# Nanobody design against a bacterial GIY-YIG domain protein

The target is a bacterial protein containing a GIY-YIG domain, and the sequence used may cover only that domain. Its site spans strands, parts of neighbouring helices and a loop near the C-terminus.

Target sequence: MGTRQYWTYILVSGSGNAMYIGVTNDLERRIWEHRNGQGSEFARKYRATRLVYAEEYDNPNDAIAREKQLKGWRRERKNELVRTINPEFRDLMPSE

Starting nanobody: EVQLVESGGGLVQAGGSLRLSCVASGIKGRTKNMAWYRQPPGNERDWVATILIRSIIYADSVKGRFTVSRDNAKNTLYLQMNSLEPEDTATYYCWDQRNAIWGQGTLVTVSS

Residues are numbered sequentially along each chain, not by an antibody scheme. All structures and outcomes here are computed predictions, with no experimental confirmation. Each trial edits the working design, meaning the best so far, and is compared with it.

## CDR1 and CDR2 against the strands and loop

Trial 1 combines Asn33→Met and Thr50→Met. Binder Asn33 grazes target Trp7, Ala54 and Glu56, while Thr50 rests against target Ile85 and hydrogen-bonds to its backbone. Relative to the working design, the pair probably binds worse. The model cannot place the binder reliably. Methionine is longer and lacks threonine's hydroxyl, which may matter, but either edit could be responsible.

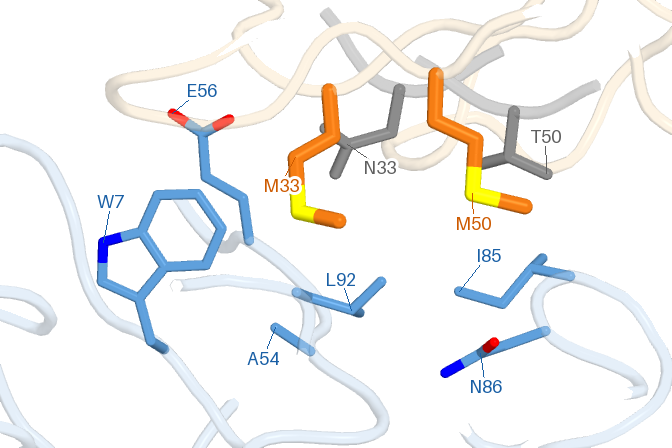
Asn33→Met and Thr50→Met, with old side chains gray, new ones orange and target residues, including Ala54 and Ile85, blue. Dashes in these pictures mark polar contacts in a single prediction; some don't hold up in repeat predictions, and the text doesn't count them.

Trial 2 is Arg54→Lys, where the binder's arginine lies against target Glu28 and forms a salt bridge with it. It would seem that the edit leaves predicted affinity about where it was. Lysine keeps the bridge, suggesting that either positive side chain serves. The working design retains arginine.

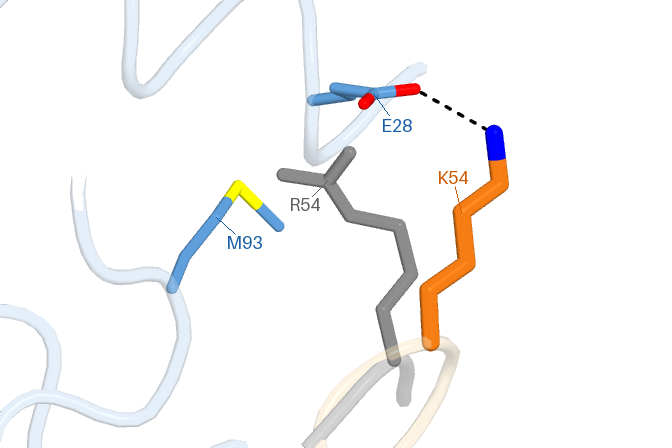
Arg54→Lys beside target Glu28 and Met93.

Trial 3 is Ser55→Lys. The serine touches target Leu92 and hydrogen-bonds to its backbone. With this edit, the binder's modelled hold is essentially unchanged, and serine stays. Lysine only brushes Leu92, but binder Ile53 now reaches it, so the serine's bond appears dispensable or readily offset.

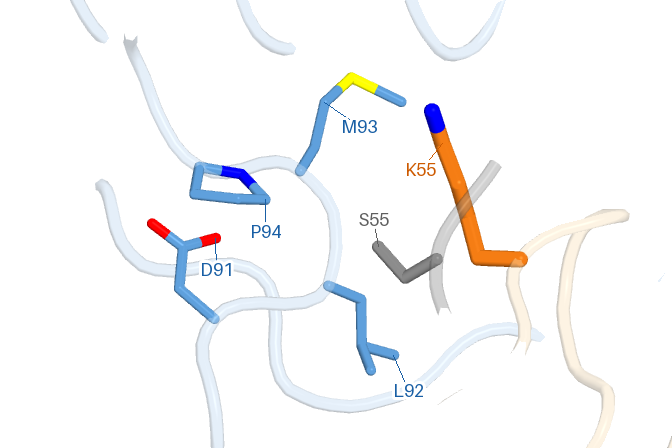
Ser55→Lys along target Asp91 to Pro94.

Trial 4 is Leu52→Ile, at a binder residue that leans on target Leu92. The edit likely makes a tighter binder in the model, and it enters the working design. Ile52 touches both Ile85 and Leu92 of the target, and binder Ile53 also gains Leu92. Branching nearer the backbone may fit this hydrophobic patch better, outweighing the polar contacts that CDR3 gives up.

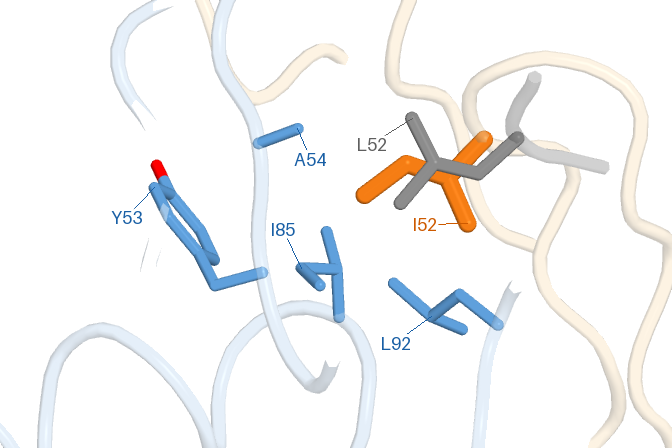
Leu52→Ile with target Tyr53, Ala54, Ile85 and Leu92.

Trial 5 pairs Ile53→Val with Tyr58→Trp. Binder Ile53 sits among target Trp7, Leu27, Leu51, Ala54 and Leu92, and the backbone of Tyr58 hydrogen-bonds to target Arg90. The pair is predicted to bind worse than the working design. Trp58 keeps the backbone bond, but Val53 reaches only Trp7 and Leu27. Valine may underfill the patch, though the edits are not tested separately.

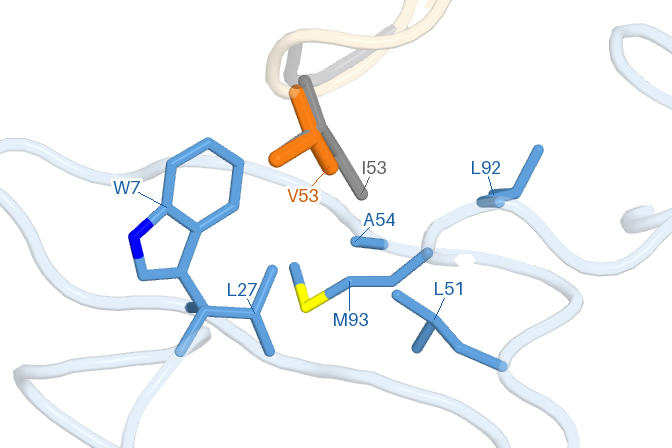
Ile53→Val among target Trp7, Leu27, Leu51, Ala54 and Leu92.

## The acidic residues and the loop around Ile85

Trial 6 combines Arg30→Met and Arg54→His. These binder arginines form salt bridges with target Asp58 and Glu28, respectively. Computed affinity comes out lower. Met30 finds no stable partner, and His54 only skims target Glu28 and Met93. Removing positive charge opposite acidic residues is a plausible cause, shared in unknown proportion.

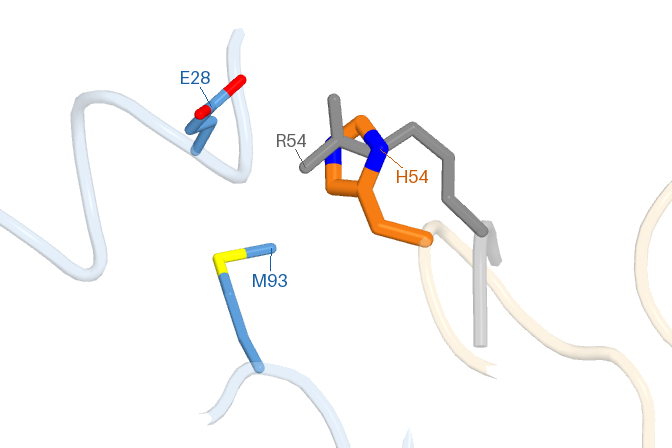
Arg54→His near target Glu28 and Met93.

Trial 7 makes Arg54→Phe and Trp95→Pro. Binder Arg54 pairs with target Glu28, and Trp95, at the base of CDR3, lightly touches target Thr84 and Ile85. The modelled hold loosens greatly. Phe54 lies against target Glu28 and Met93 without complementing the charge, Pro95 makes no lasting contact, and binder Ile52 and Ile53 lose some packing. The missing salt bridge, a distorted CDR3 base or both could be involved.

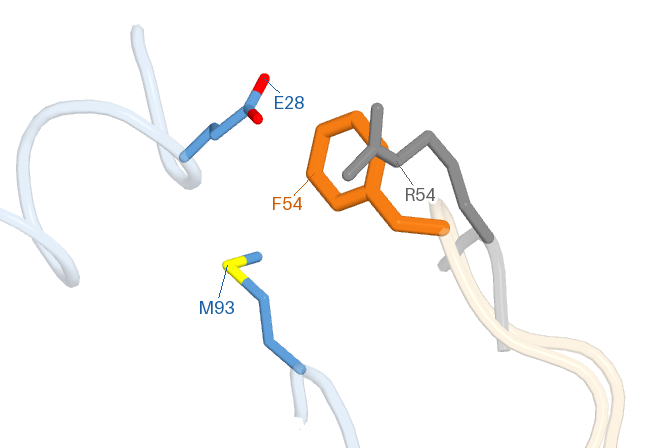
Arg54→Phe with target Glu28 and Met93.

Trial 8 pairs Thr50→Tyr with Ile57→Ser. Binder Thr50 bonds to the backbone of target Ile85, and Ile57 lies across target Asn86, Arg90 and Leu92. The result is likely a far looser binder, by prediction. No dependable pose emerges. Tyrosine may crowd the loop, while serine offers it little nonpolar surface.

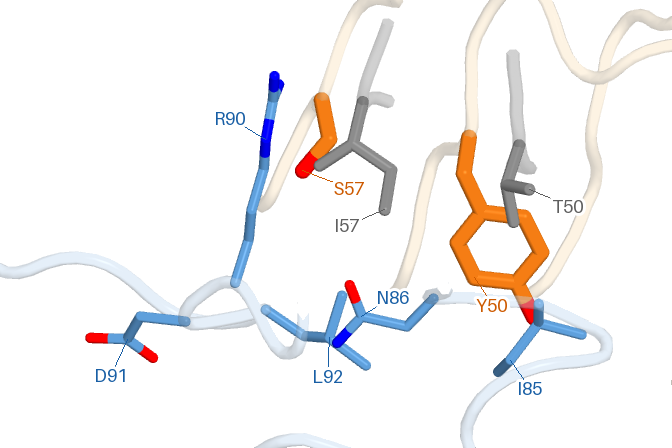
Thr50→Tyr and Ile57→Ser facing target Ile85, Asn86, Arg90 and Leu92.

Trial 9 combines Ile57→Phe and Tyr58→Asn, changing the binder side chain that spans target Asn86, Arg90 and Leu92 and the neighbour whose backbone bonds to Arg90. Relative to the working design, this is expected to bind far worse. Asn58 keeps the backbone bond, while Phe57 trades target Asn86 for Asp91, and binder Ser55 stops packing against Leu92. The ring may fit the loop poorly, though asparagine could also contribute.

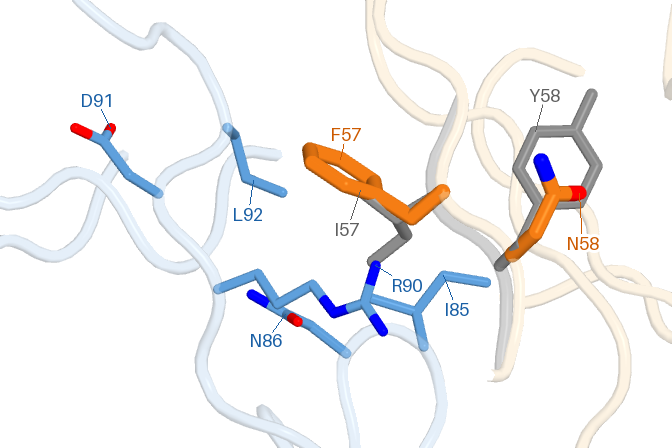
Ile57→Phe and Tyr58→Asn along target Asn86, Arg90, Asp91 and Leu92.

Trial 10 is Thr50→Trp alone, replacing the threonine that packs against and hydrogen-bonds to target Ile85. It would seem to leave predicted affinity much lower. Tryptophan still touches Ile85, but the hydrogen bond goes and the binder shifts. Binder Tyr37 loses its bond to target Thr84, and Tyr58 its bond to Arg90. Together with the methionine and tyrosine variants, this suggests a tight space suited to a small hydrogen-bonding residue.

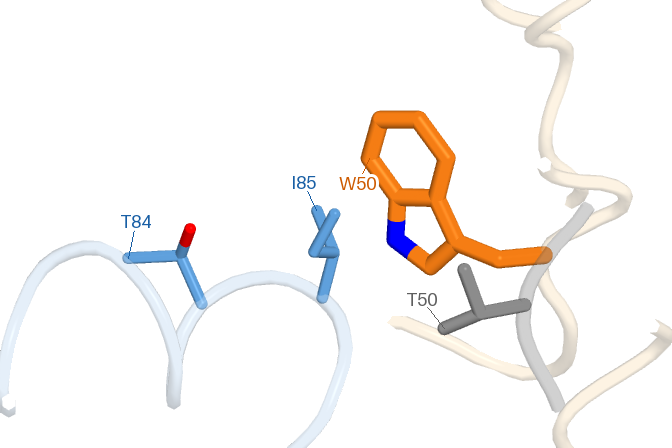
Thr50→Trp beside target Thr84 and Ile85.

Trial 11 makes Ile52→Leu and Ile57→Leu. Binder Ile52 contacts target Ile85 and Leu92, and Ile57 contacts Asn86, Arg90 and Leu92. With these edits, the computed hold loosens. Both leucines keep the same partners, so the contacts at these positions do not explain the change. Undoing trial 4 may be enough, which leaves the effect of Leu57 uncertain.

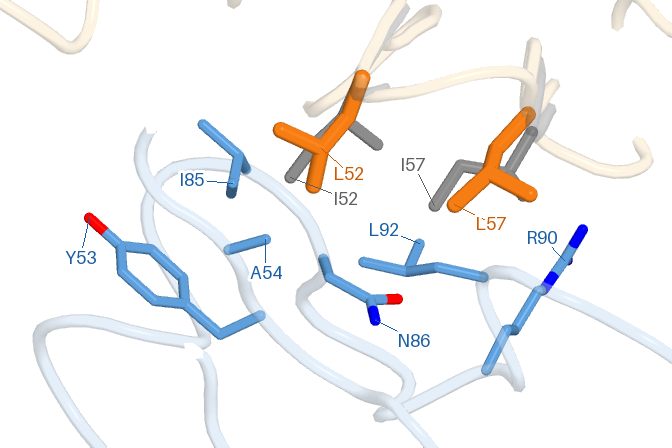
Ile52→Leu and Ile57→Leu with target Ile85, Asn86, Arg90 and Leu92.

## CDR3 and the hydrophobic patch

Trial 12 is Trp95→Gln. The binder's tryptophan has only glancing contact with target Thr84 and Ile85. The edit likely makes a much looser binder in the model. Glutamine has no steady partner, binder Ile52 leaves target Ile85, and Ile53 leaves target Ala54 and Leu92. The same losses accompany Pro95 in trial 7, so the large ring may support the binding surface more than its direct contacts imply.

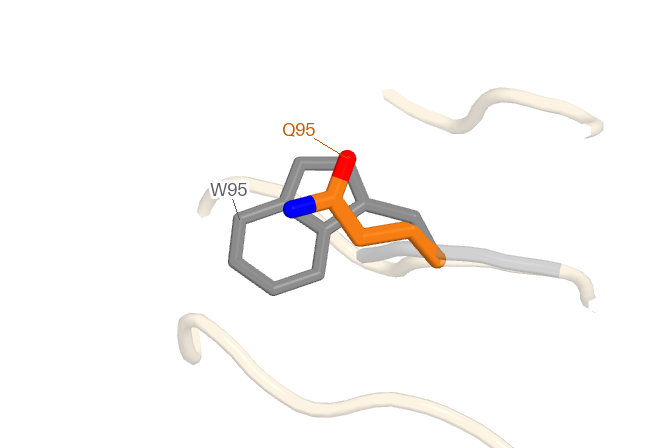
Trp95→Gln, with the old binder laid onto the new pose and no target residue near enough to draw.

Trial 13 is Gln97→Arg. The glutamine hydrogen-bonds to target Thr84 and rests on Ile85. The variant is predicted to bind far worse than the working design. Arg97 gains a hydrogen bond to target Tyr53 and a salt bridge with Glu55, but approaches the like-charged target Arg66. Binder Ile52 and Ile53 again lose packing. Repulsion and a disturbed hydrophobic fit may outweigh the new bonds.

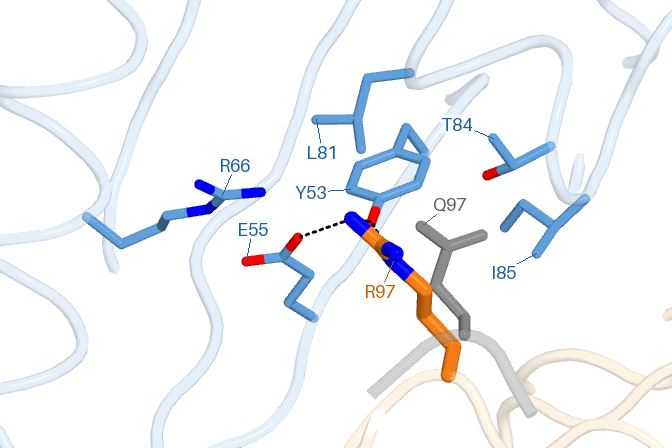
Gln97→Arg among target Tyr53, Glu55, Arg66, Thr84 and Ile85.

Trial 14 combines Ile53→Leu and Ala100→Glu. Binder Ile53 touches target Trp7, Leu27, Leu51, Ala54 and Leu92, whereas Ala100 has no regular partner. Predicted affinity appears higher, and both edits join the working design. Leu53 contacts just Leu27 and Ala54, and Glu100 makes no stable contact. The contacts do not account for the gain, and neither edit can take sole credit.

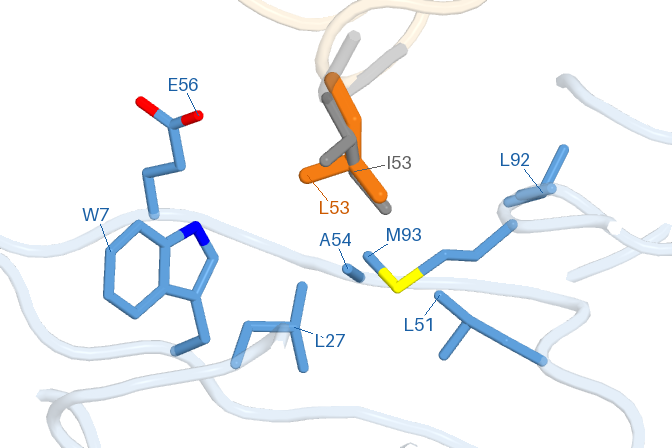
Ile53→Leu with target Trp7, Leu27, Leu51, Ala54 and Leu92.

## The strand around Tyr53 and the loop's edge

Trial 15 pairs Asn33→Pro with Gln97→Glu. In the current model, binder Asn33 bonds to the backbone of target Ala54, and Gln97 bonds to target Tyr53 and Glu55 while touching Ile85. The modelled hold is about the same, so neither edit is kept. Pro33 rests against target Tyr53 and Glu55, and Glu97 against Tyr53, Leu81 and Ile85. Packing may compensate for the lost hydrogen bonds.

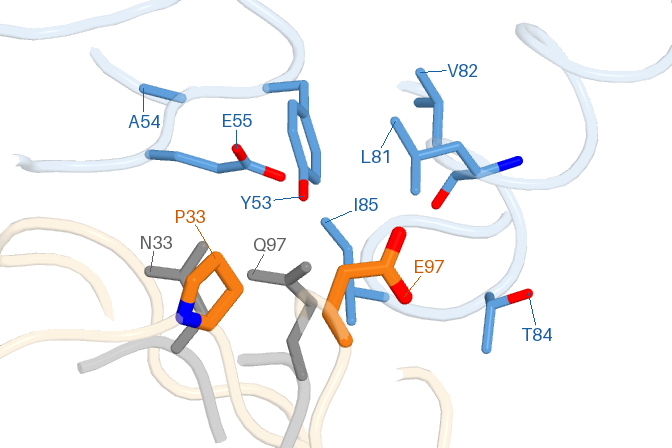
Asn33→Pro and Gln97→Glu near target Tyr53, Glu55, Leu81 and Ile85.

Trial 16 is Tyr58→Gln, at the binder residue whose backbone bonds to target Arg90. The predicted binder is neither tighter nor looser, and tyrosine stays. The bond persists, as it does with tryptophan and asparagine, presumably because it needs no particular side chain. This points suspicion in trials 5 and 9 toward the accompanying edits, without settling it.

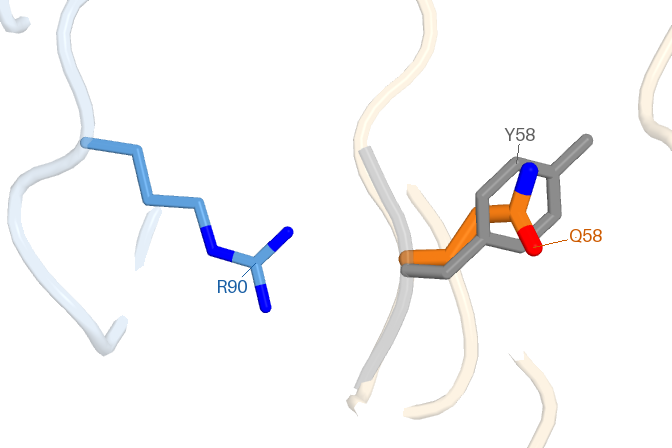
Tyr58→Gln beside target Arg90.

Trial 17 makes Asn33→Pro and Ser55→Val. The old residues hydrogen-bond to the target backbone at Ala54 and Leu92, respectively. Relative to the working design, the pair probably binds the same in the model, and it is not carried forward. Pro33 now touches target Ile85 and Val55 touches Leu92. Nonpolar contact again seems able to replace these bonds.

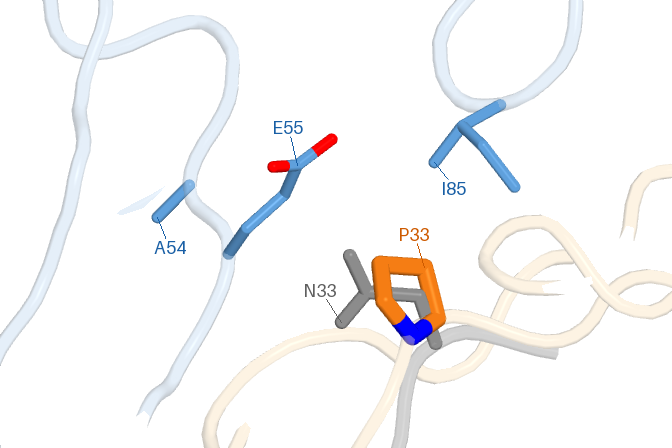
Asn33→Pro with target Ala54, Glu55 and Ile85.

Trial 18 combines Ile57→Tyr and Trp95→Tyr. Binder Ile57 currently lies on target Asn86 and Leu92, and Trp95 on Thr84. It would seem that the pair leaves computed affinity lower. Tyr57 leaves Asn86 and bonds to the Leu92 backbone, a bond that binder Ser55 loses. Tyr95 touches target Thr84 and Ile85. A ring may suit position 57 poorly, or tyrosine may not fully replace tryptophan's bulk.

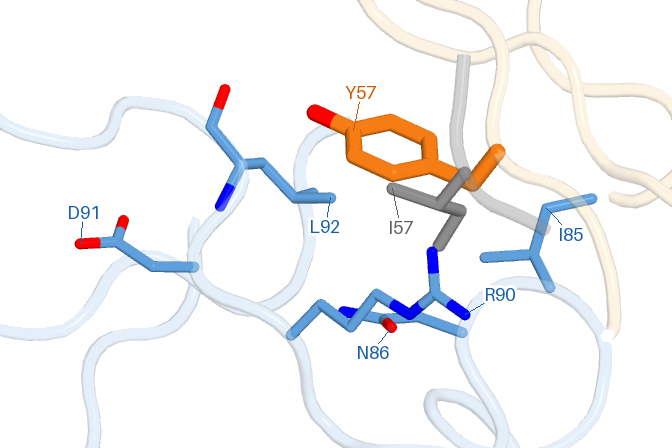
Ile57→Tyr along target Asn86, Arg90, Asp91 and Leu92.

Trial 19 pairs Thr31→Leu with Gln97→Glu. Binder Thr31 has no consistent partner, while Gln97 bonds to target Tyr53 and Glu55 and touches Ile85. With these edits, the predicted hold tightens, and both enter the working design. Leu31 makes no steady contact. Glu97 bonds to Tyr53 and packs against it and Ile85, despite sitting near the like-charged Glu55. That packing may help, but Glu97 brings no net gain alongside Pro33 in trial 15, so the credit stays with the pair.

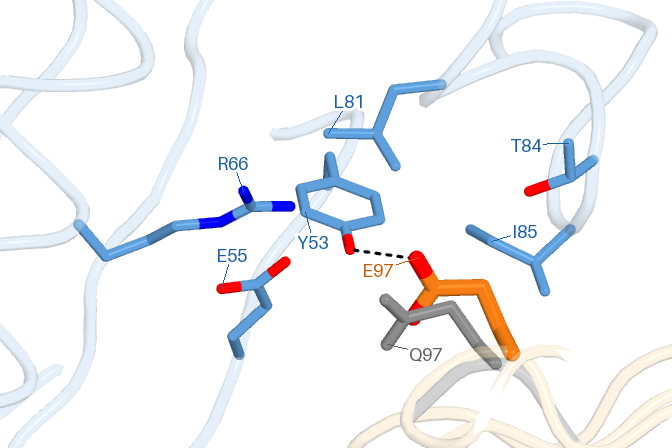
Gln97→Glu among target Tyr53, Glu55, Arg66 and Ile85.

## The resulting complex

The best design overall carries Thr31→Leu, Leu52→Ile, Ile53→Leu, Gln97→Glu and Ala100→Glu. It is predicted to bind far better than the starting nanobody, with a confidently modelled interface.

Final sequence: EVQLVESGGGLVQAGGSLRLSCVASGIKGRLKNMAWYRQPPGNERDWVATIILRSIIYADSVKGRFTVSRDNAKNTLYLQMNSLEPEDTATYYCWDERNEIWGQGTLVTVSS

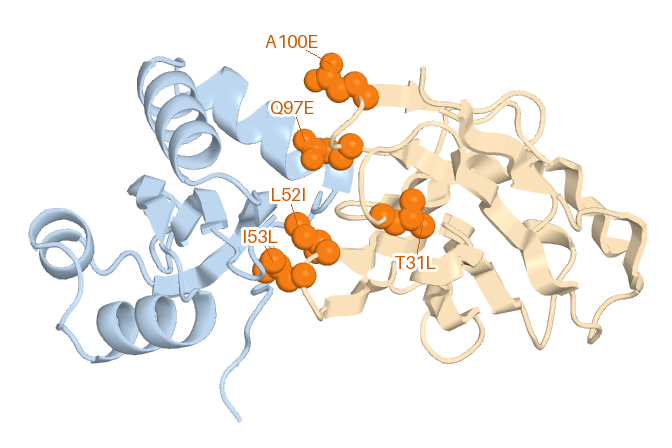
The whole final complex, with the target pale blue, the binder pale orange and side chains that differ from the start as orange spheres.

## What the target wants from a binder

The predictions favor a CDR2 that fits closely against the target's hydrophobic residues and C-terminal loop. Binder position 50 suits threonine, small enough to sit against target Ile85 and bond to its backbone. Isoleucine is preferred over leucine at 52, facing target Leu92. Leucine at 53 covers target Leu27 and Ala54, and isoleucine at 57 lies along target Asn86 and Arg90.

Around this core, the models favor arginine or lysine at binder position 54, opposite target Glu28, and tryptophan at 95, probably as structural support. Position 97 accommodates glutamine or glutamate beside target Tyr53 and Ile85. Binder Arg30 and Asp60 form salt bridges with target Glu56 and Arg90, and Tyr37 bonds to the target Thr84 backbone. Binder positions 33, 55 and 58 appear more tolerant, while Leu31 and Glu100 are supported only as parts of pairs.

The clearest things to avoid in the binder, by prediction, are bulk at 50, replacing the ring at 95 with glutamine, and arginine at 97. Paired edits also caution against shrinking 53, removing positive charge at 30 or 54, and putting serine or an aromatic ring at 57.